How do you grip a surface that is mostly loop, where small greasy spots sit among exposed carboxylates? That was the problem posed by this site on a Streptomyces acyl carrier protein, and the binder was a 124-residue nanobody. All structures and effects here came from structure prediction, not measurement, and real binding may differ.

Target: MNSAPLKAWIVQQFVPDITPAELDDDYDLIDSGLVDSLRLLRLIAWVCDANGIPPGEVQLTPDNFRSVNAIQAFVESAAAPHNSSKRDTK

Starting nanobody: QVQLVESGGGLVQAGGSLRLSCAASRRLVIFRAVAWFRQAPGKEREFVAKIRIANGKKTYGDSVKGRFTISRDNAEYLVYLQMDSLKPEDTAVYYCAARKNKSPEIVTDEKTYWGQGTQVTVSS

Predicted complex (target, then binder):
Amino acid sequence: MNSAPLKAWIVQQFVPDITPAELDDDYDLIDSGLVDSLRLLRLIAWVCDANGIPPGEVQLTPDNFRSVNAIQAFVESAAAPHNSSKRDTK
Amino acid sequence: QVQLVESGGGLVQAGGSLRLSCAASRRLVIFRAVAWFRQAPGKEREFVAKIRIANGKKTYGDSVKGRFTISRDNAEYLVYLQMDSLKPEDTAVYYCAARKNKSPEIVTDEKTYWGQGTQVTVSS
């Protein structure tokens, strides 16, 4: 939902010498080398836990975690199927 | 509080190569883009090359396309300009420039950080 907690966590965990505002929302976390395979597992775990997303119910691909923007889109898609996507509630 | 320092300039014969470095005092991740410009005596500053930090997209001026290569190291503080097949008309002071994230593209204004410049001289 809000990218601020996500950016704060990424910065605190992986690059604590910058501010969250200094991380571009489309910065490629993976191709830049900031997030390697171990860091990716930690990022996935935190995102799913923080947003109440069961890991077995969604597709957990690296592309969904490539940037803050990608993670936001993933969370909005995964967290909303029975609540937010119900603009046309039965 | 961002500082940029260029190095690697010098005198080289036509057809030769040089590699310029731009050292930033902050991690590259904070920048939207880093670019190289050059200015020869009596001429306007000319765009040379740019790299967008978020995705590594590279853009070159027409006069250097195919001869110069910009690159970066996001785990470090360095942007490079590899200059091959140098010509006398490449003689100039080369400047590194950067803007922080959320800033638009590199432009000449008070929000752009500039290095001091490094001289490149290509003799015929």

Numbering runs sequentially along each chain, with no antibody scheme. Initially, the binder's CDR1 placed R26 against target E22 and R27 against D17, while V29 and V30's predecessor, I30, covered target I18. CDR2 lay along target D26, Y27 and D28, and CDR3 approached E22 and D24. Each round mutated the running best and was compared with it.

Round 1 combined I30V and R32K in CDR1 with A54S in CDR2, and predicted affinity was higher. The smaller V30 still touched target I18 and E22, and K32 kept the salt bridge to D24. Like the alanine, S54 rested on target D26 and made a backbone-to-backbone hydrogen bond with D28. Binder N101 lost its packing against D24. These contacts did not explain the gain, and no single mutation could be credited. All three were carried forward.

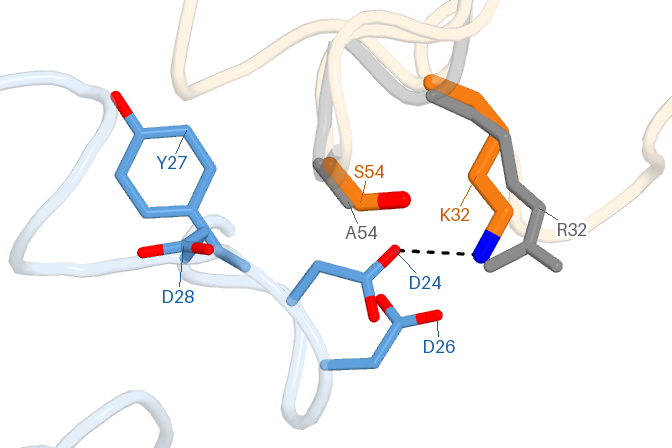
A54S and R32K with target D24, D26, Y27 and D28, showing old side chains in gray, new ones in orange and target residues in blue. Throughout, dashed lines are the polar contacts of just the one model drawn; the description keeps to bonds found in a majority of the models.

Round 2 made I106E in CDR3, which the calculation favored. Neither side chain touched the target consistently, and the salt bridges from binder K32 to target D24 and binder R52 to D26 disappeared. The benefit may have been indirect, since the contacts offered no reason for it. E106 joined the running best.

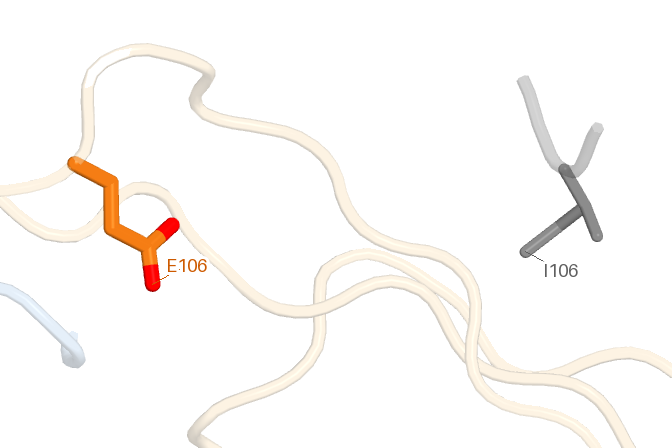
I106E, with the old binder laid onto the new pose and no target residue near enough to draw.

V29R, in round 3, was expected to be a far weaker binder. The valine had nestled against target I18 and Y27, whereas the arginine variant could not be placed reliably. A long, charged side chain probably fitted poorly in this hydrophobic spot, however acidic the surroundings.

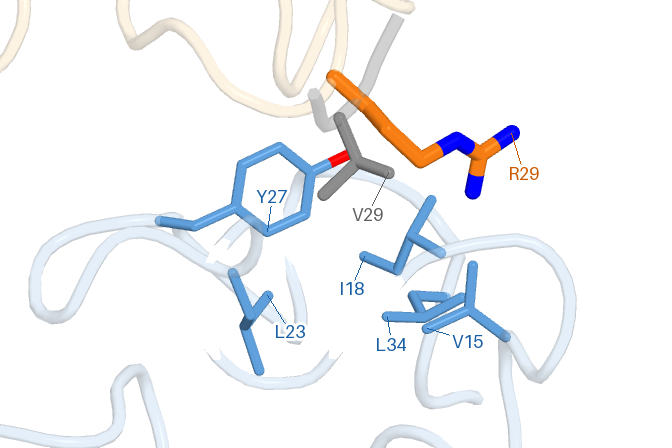
V29R with target V15, I18, L23, Y27 and L34.

Round 4 tried R27Y in CDR1, and predicted affinity was much lower. The arginine had done double duty, lying against target V15 and D17 while pairing its charge with D17. Tyrosine cannot supply that charge, which may be why no trustworthy binding geometry emerged.

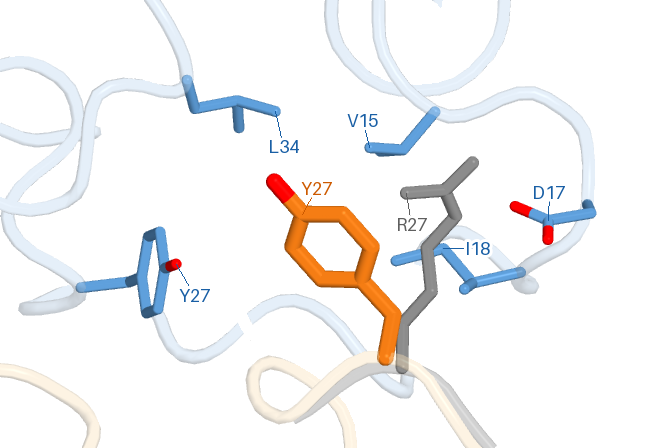
R27Y with target V15, D17, I18, Y27 and L34.

R26S, V29I and S54L came together in round 5 and were strongly disfavored by the calculation. They removed the charge that paired with target E22 and added bulk at both the I18/Y27 patch and D26. The model gave no dependable complex, and the blame could not be divided among them.

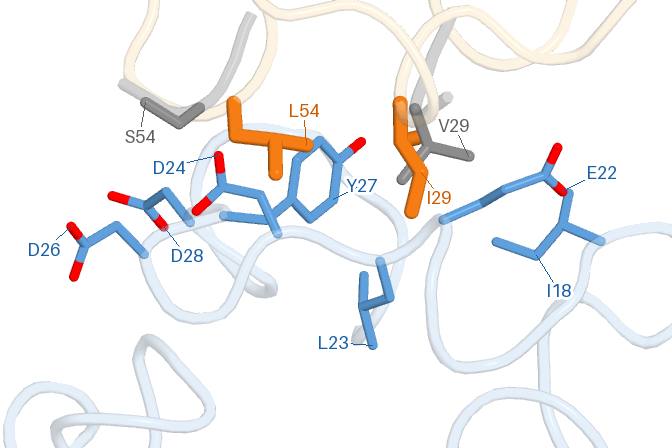
S54L and V29I, with the variant laid onto the earlier design's pose, near target I18, D26, Y27 and D28.

With V29T in round 6, predicted affinity was far lower. Threonine has nearly the shape of valine, so it still met target I18 and Y27, and it even hydrogen-bonded to Y27. Binder R27, however, stopped packing against D17. The new bond probably did not repay the cost of putting a hydroxyl in a greasy spot. Together with V29R, this suggested that position 29 needed to stay nonpolar.

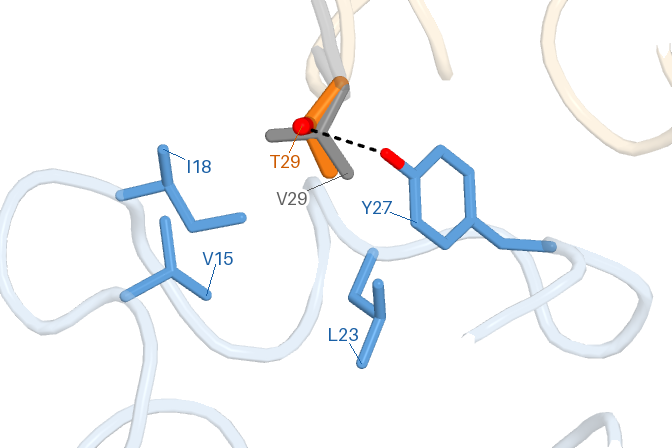
V29T with target V15, I18, L23 and Y27.

Round 7 introduced S54G, and the calculation heavily disfavored it. The backbone hydrogen bond to target D28 survived, but the contact with D26 went. Having no side chain may have left CDR2 looser and less well seated.

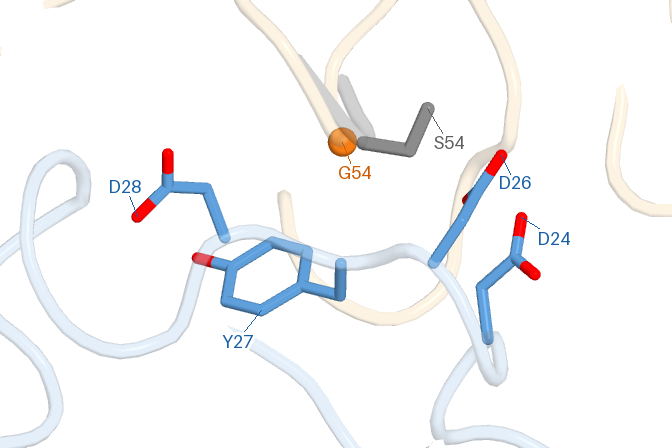
S54G with target D24, D26, Y27 and D28.

In round 8, R27M gave what was expected to be a much weaker binder. The nanobody took a different pose, in which methionine merely grazed target I18 and E22, having left V15 and D17. Methionine mimics arginine's long stem without its charge, so this result, like R27Y, pointed to the D17 salt bridge as an anchor.

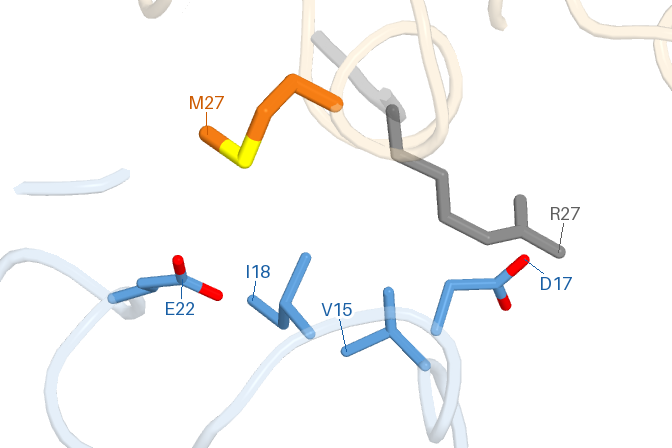
R27M with target V15, D17, I18 and E22.

Round 9 grouped R26L, S54A and the CDR3 mutation P104S, and predicted affinity was sharply lower. L26 lost the salt bridge to target E22, and S104 lost the proline's contact with A21. A54 kept the backbone bond to D28 but no longer leaned on D26, and binder K100 stopped packing against E22. Losing R26 was a plausible cause, but it was never tested alone.

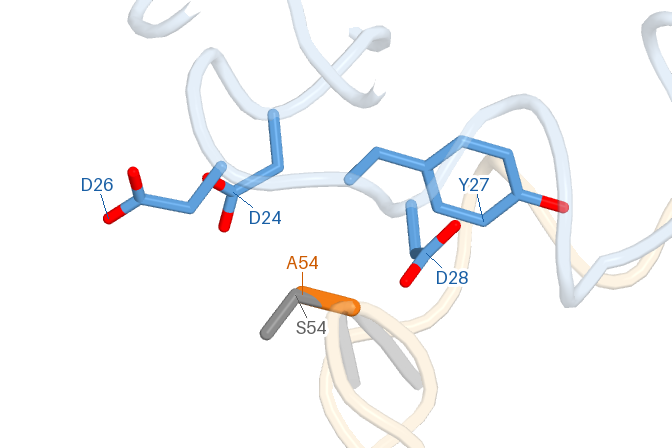
S54A with target D24, D26, Y27 and D28.

K100Y in CDR3, round 10, was disfavored by the calculation. Lysine had both lain against target E22 and formed a salt bridge with it, while tyrosine offered only a hydrogen bond. A neutral donor was apparently an incomplete substitute for a positive charge beside this carboxylate.

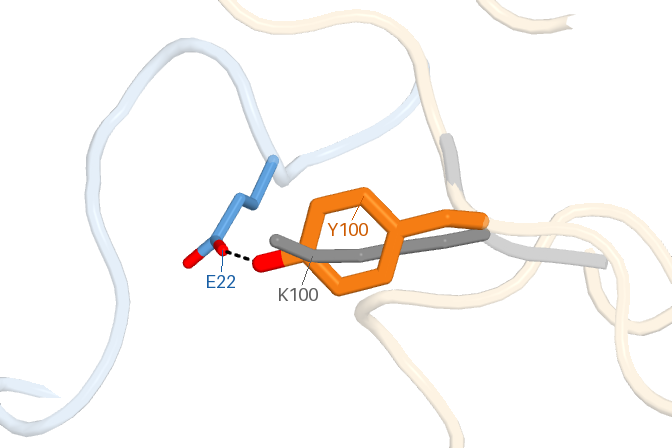
K100Y with target E22.

Round 11 combined I53V, S54D and N101S, for a far lower predicted affinity. Beforehand, I53 had rested on target Y27, S54 had met D26 and D28, and N101 had hydrogen-bonded to the backbone of E22. The variant could not be positioned with confidence, and this round alone could not single out a cause.

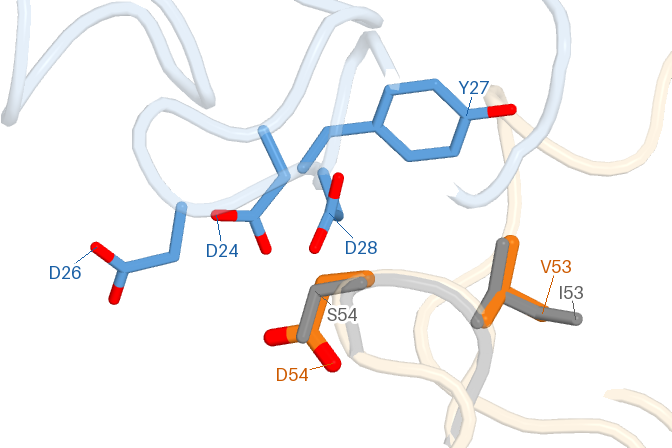
S54D and I53V, with the variant laid onto the earlier design's pose, near target D24, D26, Y27 and D28.

Round 12 tested S54D by itself, and it was expected to be a far weaker binder. The contacts with target D26 and D28 vanished, and the new carboxylate sat close to D24, where repulsion was likely. This mutation could have been enough to explain round 11, leaving the effects of I53V and N101S unknown.

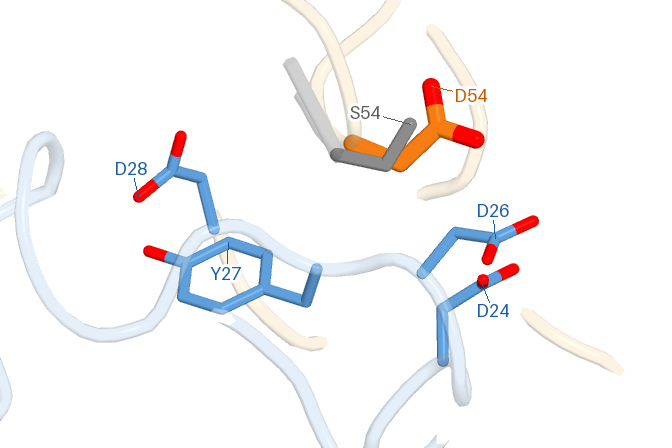
S54D with target D24, D26, Y27 and D28.

The calculation strongly disfavored S54M in round 13. Methionine preserved the contact with target D26 and the backbone bond to D28, but the pose shifted. The longer side chain probably could be housed only by moving the nanobody, so keeping local contacts was not enough.

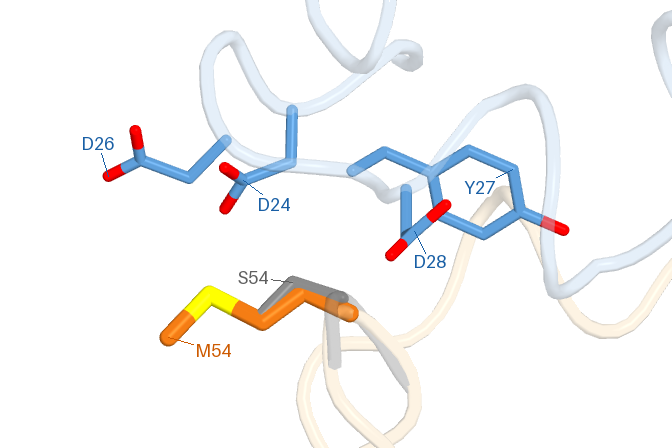
S54M with target D24, D26, Y27 and D28.

Round 14 made V30Q, and predicted affinity was much lower. Glutamine still reached target E22 but gave up I18, and binder R27 no longer packed against D17. Since isoleucine and valine had both covered I18, a nonpolar side chain seemed to be what this position needed.

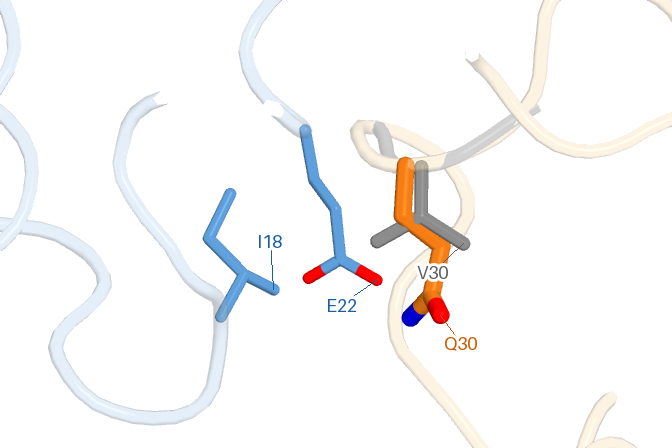
V30Q with target I18 and E22.

N101P, in round 15, left predicted affinity about the same. The hydrogen bond to the backbone of target E22 disappeared, and proline made no lasting contact. Binder K32 regained its salt bridge to D24, while K100 lost its packing on E22. Either the asparagine's bond was worth little or the changes offset each other. The running best kept N101.

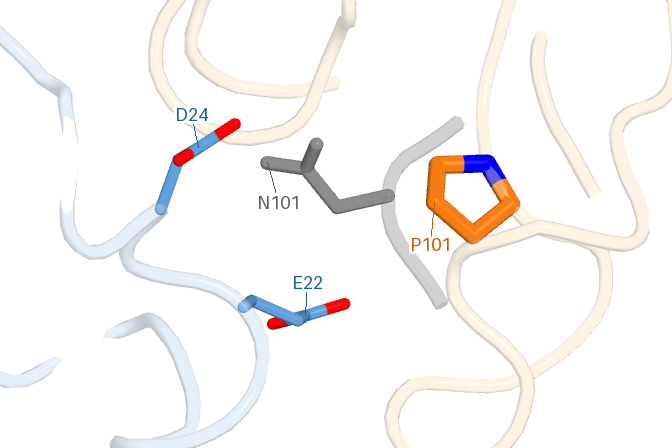
N101P with target E22 and D24.

Round 16 tried S54I, which was expected to be a much weaker binder. The pose shifted, and isoleucine settled against target Y27, abandoning D26 and the backbone bond to D28. As with methionine, the likely trouble was bulk where two backbones had to approach closely.

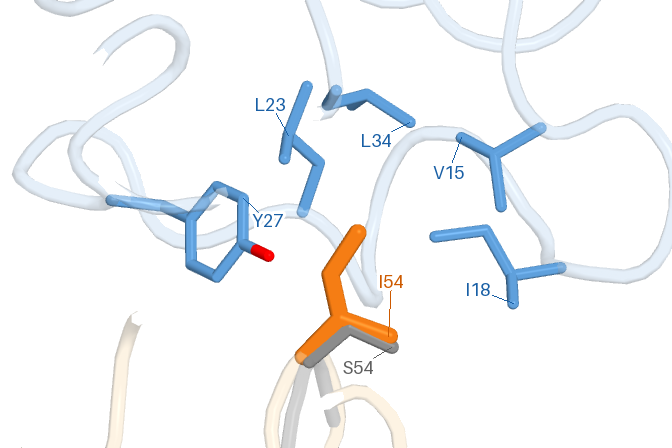
S54I, with the old binder laid onto the new pose, near target V15, I18, L23, Y27 and L34.

In round 17, N101I was favored by the calculation. It traded the hydrogen bond to the E22 backbone for packing against target E22 and D24. Binder S103 also came into contact with E22, while K100 lost its packing there but kept its salt bridge. Acidic residues have carbon atoms to cover too, and isoleucine probably used that surface better than asparagine or proline. The mutation was kept.

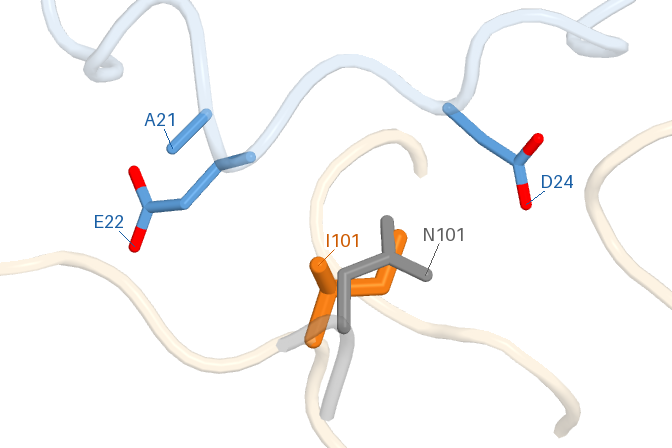
N101I with target A21, E22 and D24.

That variant was the best overall, carrying I30V, R32K, A54S, N101I and I106E. Its interface was modelled with confidence, and its predicted affinity was far higher than that of the starting nanobody.

Final design: QVQLVESGGGLVQAGGSLRLSCAASRRLVVFKAVAWFRQAPGKEREFVAKIRISNGKKTYGDSVKGRFTISRDNAEYLVYLQMDSLKPEDTAVYYCAARKIKSPEEVTDEKTYWGQGTQVTVSS

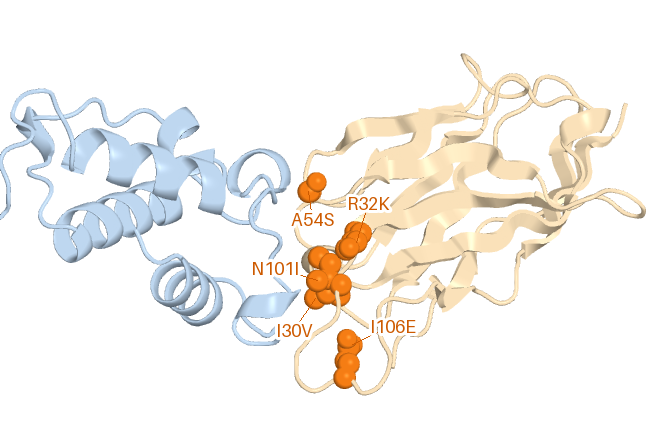
The final complex, with the target in pale blue, the binder in pale orange and side chains that differ from the start as orange spheres.

For this target, the predictions favored positive charge at particular places: binder R27 against target D17, and K100 against E22. R26 also paired with E22, though it was only changed alongside other residues. The salt bridges from binder positions 32 and 52 appeared dispensable. Between the charges, the calculation preferred compact nonpolar side chains, with V29 on target I18 and Y27 and V30 on I18 and E22. I53 on Y27 and P104 on A21 added contacts that were never tested in isolation.

At binder position 54, the predictions favored a small residue, with serine in the best design, that let the backbone bond to target D28. At 101 they favored isoleucine over E22 and D24. The changes to avoid were polar or charged side chains on the hydrophobic patch, neutral replacements at 27 or 100, and glycine, bulk or an acid at 54. Negative charge had to be judged site by site, since E106 was favored and ended up close to target E22 in the final model.